Q: The target is the glycine cleavage system H protein from Pezizomycotina: MSLAALTRPLASRMLCQRLPVTVAARRSIPAFPRGTTIRSFSRSSQFEVKKYTESHEWVELDGNVATIGITEYAAKSLGDVVYVELPTADLEVAAGEPVGAVESVKSASDVLSPVSGKVIDGNAVLGDKPKTINESPEGEGWIAKIEVNDPSEVEGLMDQKAYLESVEDH

The starting design is an 86-residue minibinder: QSYREVIIEIYERIMGRPESRLREWLEEAEREGGELSDDEFVDLLMENLGEREAKRLIAFLEYYRDEGFDPEALQRMIDAIEARLQ

This is the structural model for those sequences.
Amino acid sequence: MSLAALTRPLASRMLCQRLPVTVAARRSIPAFPRGTTIRSFSRSSQFEVKKYTESHEWVELDGNVATIGITEYAAKSLGDVVYVELPTADLEVAAGEPVGAVESVKSASDVLSPVSGKVIDGNAVLGDKPKTINESPEGEGWIAKIEVNDPSEVEGLMDQKAYLESVEDH
Amino acid sequence: QSYREVIIEIYERIMGRPESRLREWLEEAEREGGELSDDEFVDLLMENLGEREAKRLIAFLEYYRDEGFDPEALQRMIDAIEARLQ
Repeated sequence: MSLAALTRPLASRMLCQRLPVTVAARRSIPAFPRGTTIRSFSRSSQFEVKKYTESHEWVELDGNVATIGITEYAAKSLGDVVYVELPTADLEVAAGEPVGAVESVKSASDVLSPVSGKVIDGNAVLGDKPKTINESPEGEGWIAKIEVNDPSEVEGLMDQKAYLESVEDH
Repeated sequence: QSYREVIIEIYERIMGRPESRLREWLEEAEREGGELSDDEFVDLLMENLGEREAKRLIAFLEYYRDEGFDPEALQRMIDAIEARLQ
């Protein structure tokens, strides 16, 4: 039982002092070069792509937060949007349940959540400027943000190509 | 057509029935006391509008105001409705 396995102090981000310790199980090996930096994946560059539903919602997942809105096709079909019913904060929804509604001069449509989770935000801009949905439906016209229960739910949804093919005959 | 008729049409859409009682009540009130003031008209509208329905009505009035339909009158009506929601 040798106690010589002590090691080196640690990263500067700690600034704690106490000392010296650290390591137990050592490591002072210099950190194992994790895949070497050359092969490090750009984890921060994982680009989340939009997924789409048959009821004309889009979802974009960033970590465990899903942003949702209606598609450009749905916005064009509705015409001039005049009112958006934003979701209540902390509302729990299952996939396929209504999370809000969009009303135009012509008609109204529920917005169904593509994912299960809890609403954490609604786009307050739409209360003042509902036409933002017509101008930028898949960008600034987002409707709700949901903290998802299971991020893998989006894997079964359509990608953009499949969605565009599904509405092409309309 | 007057700004009041536009408001009545939107109200009837929001309440979901062409047979809403609003026109009946307006006719009765005018028979009894003559032409309603704008305040009296808004009071009658608000008797059966909840807060959510009134916000929906305001959103439609803002749309028609911004499209140029009688914008000064519609703004007066929006302000009157908002004052009663406080």

How does it sit?

A: All structures and effects here come from calculation, not experiment. The binder lays helix 4 across the target's strands and loops. Its R52 and R56 form salt bridges with target E85 and E103, respectively, while R56 and A59 rest on target Y83. Binder F60 covers target V82 and E103, and Y63 lies against target D80, V82 and V105, hydrogen-bonding to D80. From helix 1, R13 reaches target E103 and the backbone of S104 and V105.

Q: With that as the reference, what does the binder replacement F60→Y do?

A: It is predicted to impair binding. Tyrosine adds a hydroxyl to the ring covering target V82 and E103, but no reliable pose emerges to explain the loss.

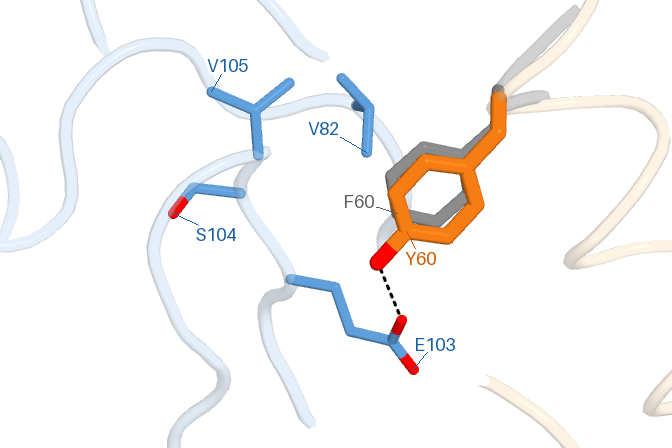
F60→Y, with the old side chain gray, the new one orange, and target V82, E103, S104 and V105 blue. Dashes in these pictures mark polar contacts in a single prediction; only those that persist from model to model count as bonds in the text.

Q: What about E62→K?

A: Predicted affinity is higher, and this candidate becomes the reference. The pose shifts, though neither side chain at this helix 4 position holds a steady contact. A positive charge may better suit the acidic target surface.

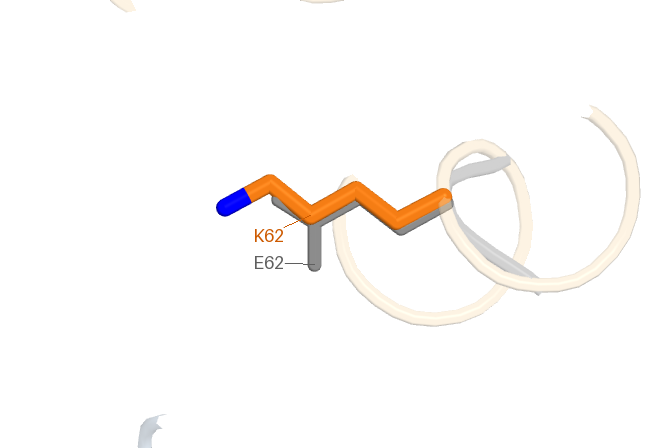
E62→K, with the old binder overlaid on the new pose and no target residue near enough to draw.

Q: And Y63→W?

A: The calculation disfavors it. The binder shifts, yet tryptophan keeps tyrosine's hydrogen bond to target D80 and its packing against D80, V82 and V105, so the contacts leave the loss unexplained.

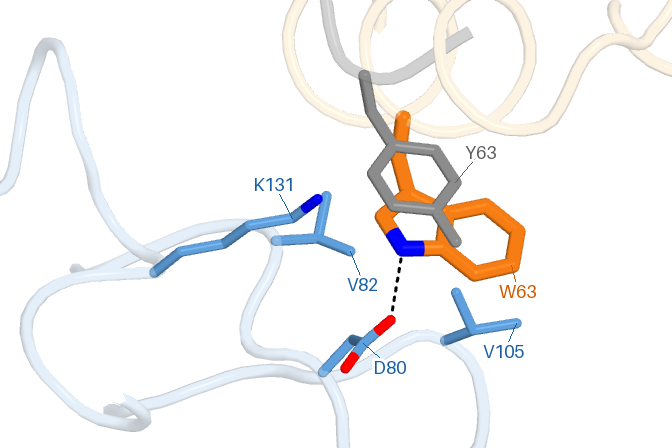
Y63→W beside target D80, V82, V105 and K131.

Q: How does F60→Y fare with K62 present?

A: This candidate is predicted to bind more weakly. The ring stays on target V82 and trades packing against E103 for a hydrogen bond. As the pose shifts, binder R13 loses its salt bridge to E103 and A59 leaves V82, which may outweigh the new bond.

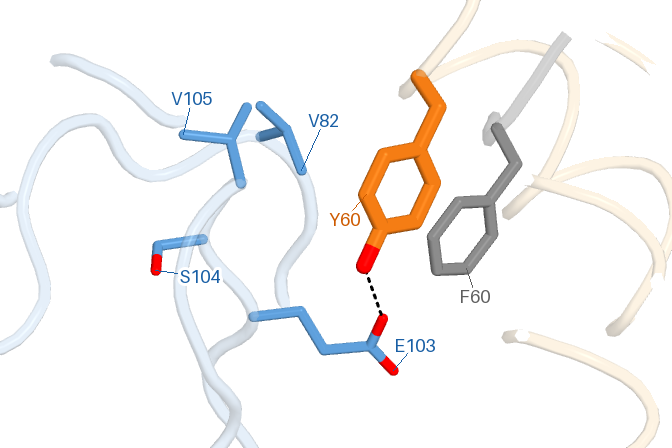
F60→Y beside target V82, E103, S104 and V105.

Q: What about A59→G + F60→Y?

A: The pair is predicted to improve binding and becomes the reference. Alanine lay against target V82 and Y83, whereas glycine only grazes V82. Y60 now both touches and hydrogen-bonds to target E103, and covers V105 as well as V82, although binder R13 loses its bonds to target E103 and S104. Since tyrosine alone is disfavored, removing the neighboring methyl group may let it settle better.

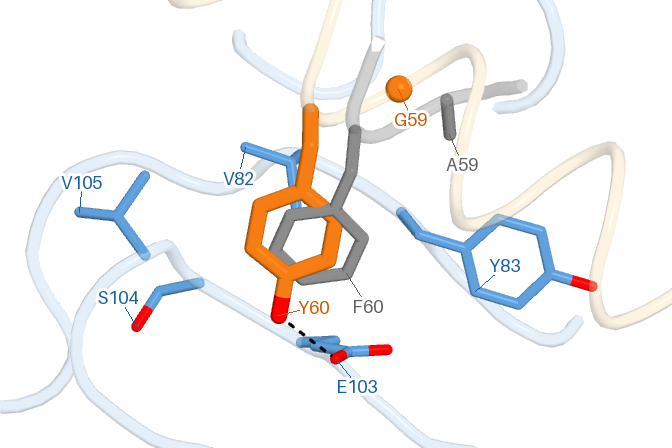
A59→G + F60→Y among target V82, Y83, E103 and V105.

Q: And R13→K + E47→R + Y63→W + Y64→R?

A: The calculation favors this set, and all four pass into the reference. K13 gives up arginine's hydrogen bond to the target V105 backbone, and binder positions 47 and 64 have no lasting contact before or after. W63 keeps tyrosine's packing and restores a hydrogen bond to target D80 that the previous reference lacks. In the shifted pose, binder K62 bonds to the backbone of target D128, and binder D66 pairs with target K131. No single replacement can take the credit, particularly as Y63→W alone is disfavored in an earlier background.

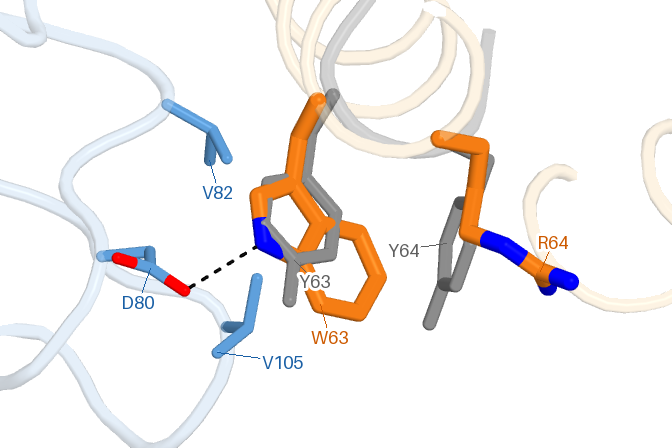
Y63→W + Y64→R with target D80, V82 and V105.

Q: What comes of E19→L + R56→Y + Y60→V + W63→Y?

A: Predicted affinity is far lower, with no dependable pose. Binder E19, in a loop, has no steady contact to lose, so the likelier causes are removing the charge facing target E103 and shrinking both rings over V82 and V105.

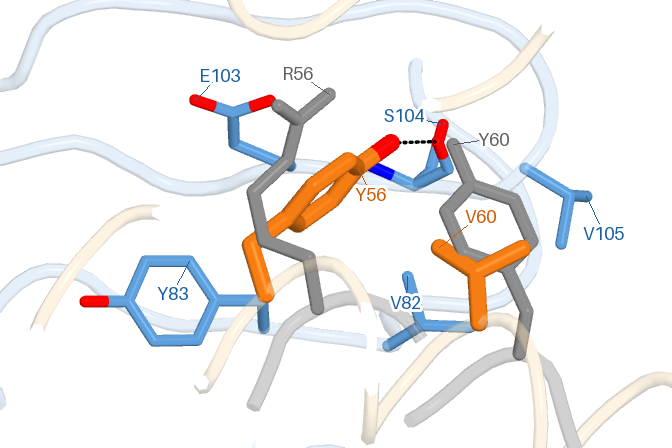
R56→Y + Y60→V near target V82, Y83, E103 and V105.

Q: How about R52→Y + R56→K?

A: It is predicted to impair binding greatly. Both positions still touch target Y83, and K56 keeps the salt bridge to target E103, but neutral Y52 loses the one to E85. That loss is a plausible cause, though lysine may also contribute.

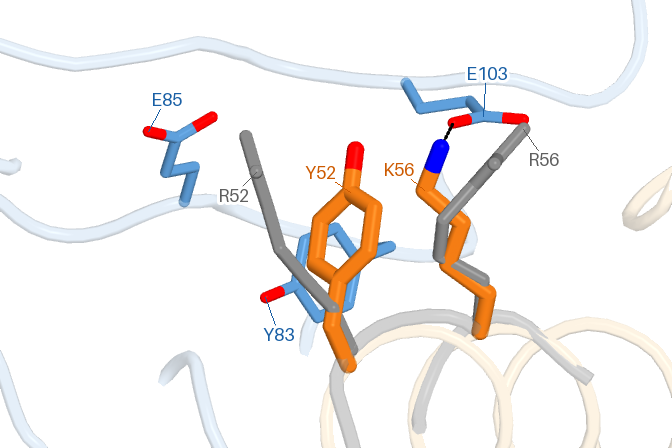
R52→Y + R56→K with target Y83, E85 and E103.

Q: What does Y60→V do alone?

A: The candidate is predicted to bind far more weakly and cannot be placed with confidence. Valine probably falls short of spanning target V82, E103 and V105, and it has no hydroxyl to offer E103.

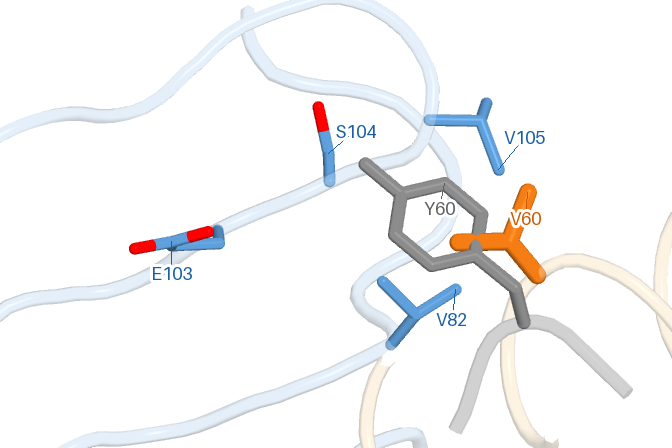
Y60→V beside target V82, E103, S104 and V105.

Q: And R56→Y + Y60→E?

A: The calculation strongly disfavors the pair. In a different pose, Y56 meets target V82 and hydrogen-bonds to E103, in place of arginine's Y83 contact and salt bridge. E60 retains target V82 and V105 but loses E103, perhaps because the two carboxylates repel.

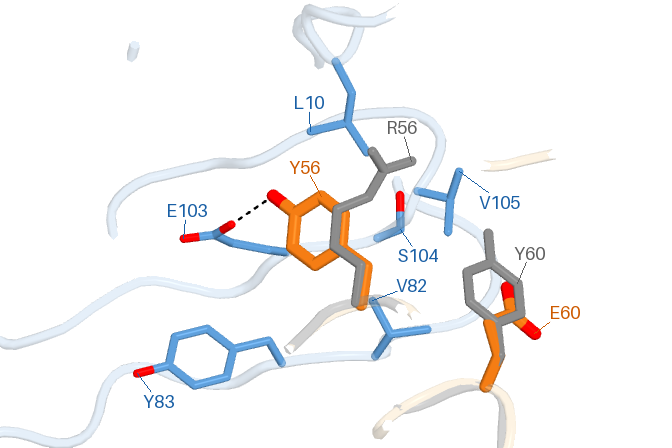
R56→Y + Y60→E, with the old binder overlaid on the new pose, near target L10, V82, Y83, E103 and V105.

Q: What about R52→K + K55→Q + R56→I + Y60→T?

A: Predicted affinity falls sharply. Binder positions 52, 55 and 56 still touch target Y83, but K52 pairs with target E103 instead of E85, I56 cannot form a salt bridge, and T60 only brushes target V82 and V105. Binder W63 loses its D80 bond and V105 contact, reaching target V81, K131 and N134. The shorter side chains seem unable to hold the helix in its former place.

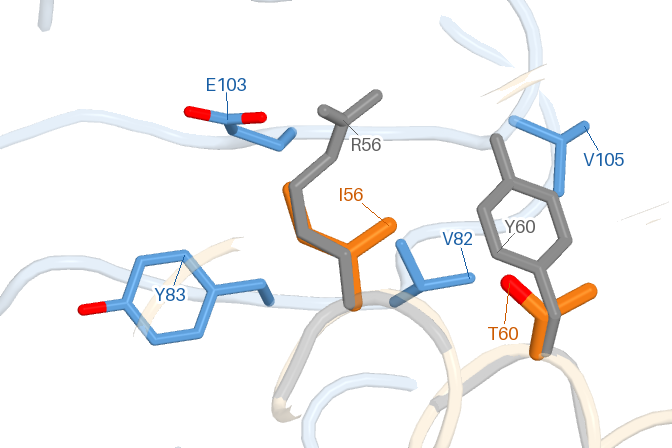
R56→I + Y60→T, with the old binder overlaid on the new pose, near target V82, Y83, E103 and V105.

Q: And R52→Y + R56→Q + G59→I + Y60→E?

A: Much weaker binding is predicted, without a trustworthy pose. The set removes the positive partners of target E85 and E103, adds bulk beside V82 and puts an acid near E103. Any of these could be responsible.

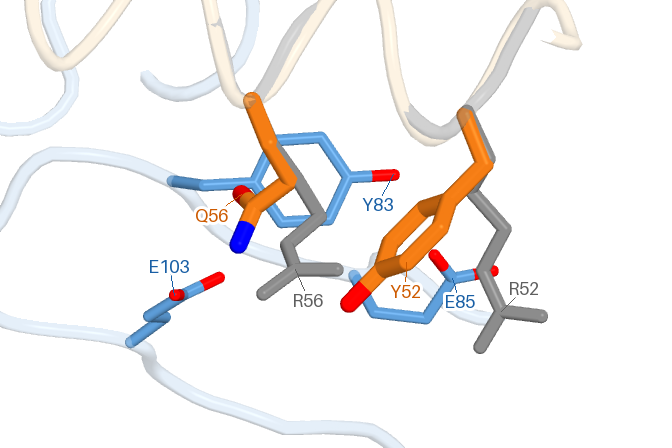
R52→Y + R56→Q, overlaid on the reference pose, with target Y83, E85 and E103.

Q: How does G59→N + Y60→V + K62→E + W63→Y fare?

A: It is heavily disfavored by the calculation, and its placement is uncertain. Y60→V is damaging alone and may be enough. Glutamate at binder position 62 also cannot donate lysine's hydrogen bond to the target D128 backbone.

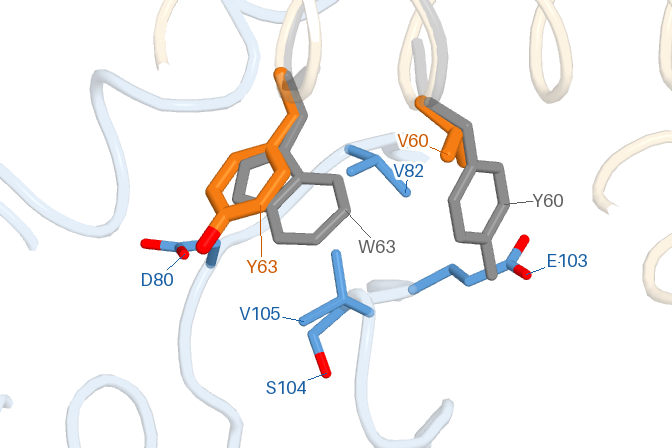
Y60→V + W63→Y, overlaid on the reference pose, with target D80, V82, E103 and V105.

Q: What does D66→P do?

A: It is predicted to impair binding severely, leaving no reliable pose. Proline cannot keep aspartate's salt bridge to target K131 and may also distort helix 4. The two effects cannot be separated here.

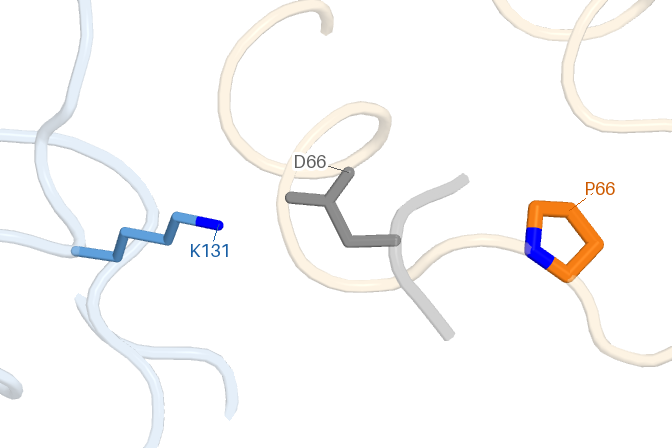
D66→P, overlaid on the reference pose, with target K131.

Q: And W63→K?

A: Predicted affinity is much lower. Lysine still touches target D80, V82 and V105, and even turns the hydrogen bond with D80 into a salt bridge. Its thin, flexible chain probably covers the two valines less well than a broad ring.

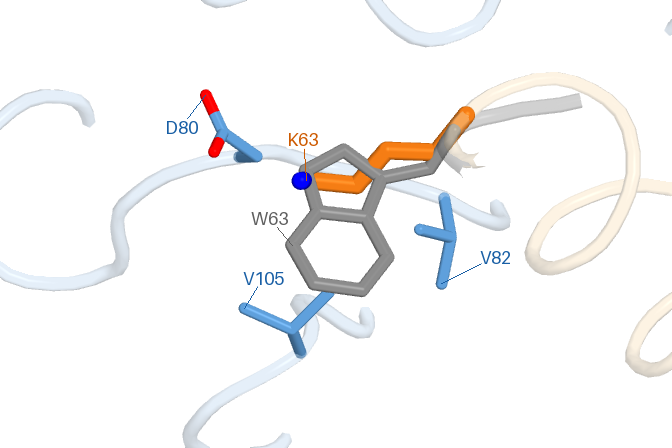
W63→K against target D80, V82 and V105.

Q: What about E24→F + N48→Q + R52→K + Y60→I?

A: This candidate is predicted to bind much more weakly, and no clear pose emerges. Binder E24 and N48, in helices 2 and 3, have no steady target contacts. Losing the ring at position 60 is a likely cause, as with valine, and K52 may reach target E85 less easily than arginine.

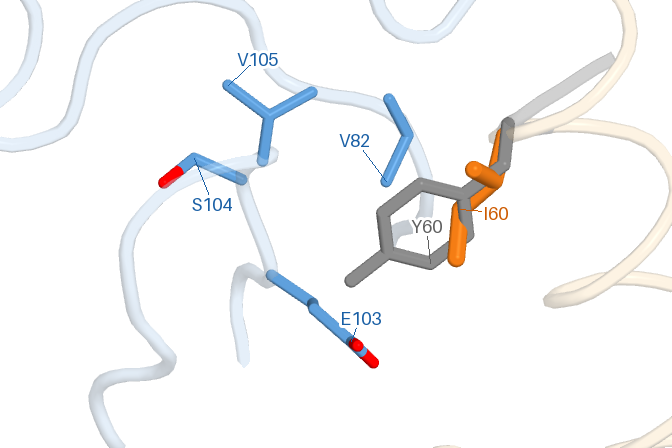
Y60→I beside target V82, E103, S104 and V105.

Q: Which design comes out best overall?

A: The one carrying R13→K + E47→R + A59→G + F60→Y + E62→K + Y63→W + Y64→R. Its interface is modelled with confidence, and it is predicted to bind far more tightly than the start: QSYREVIIEIYEKIMGRPESRLREWLEEAEREGGELSDDEFVDLLMRNLGEREAKRLIGYLKWRRDEGFDPEALQRMIDAIEARLQ

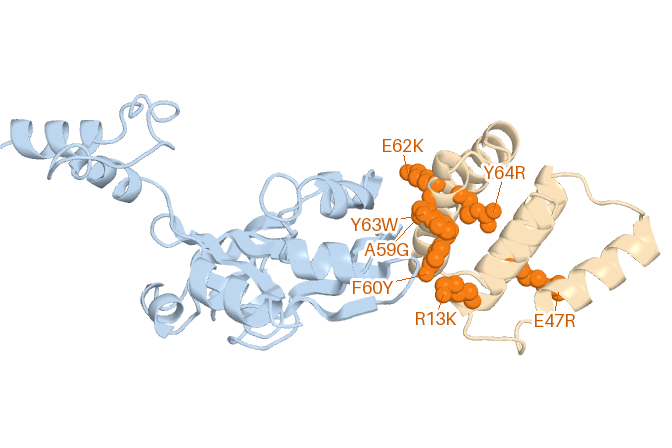
The final complex, with the target pale blue, the binder pale orange and side chains that differ from the start as orange spheres.

Q: What does this target want from a binder?

A: The predictions favor a helix with an aromatic center and charged flanks. Binder Y60 and W63 cover target V82 and V105 while hydrogen-bonding to E103 and D80, respectively. Context matters, since each is favored only when introduced with other replacements, Y60 with a tiny G59 beside it.

On one flank, binder R52 and R56 pair with target E85 and E103, and join K55 against target Y83. On the other, binder K62 donates a hydrogen bond to the target D128 backbone, and acidic D66 meets target K131.

The predictions disfavor candidates with a nonaromatic residue at 60, lysine at 63 or proline at 66, as well as every combination tried that replaces arginine at 52 or 56.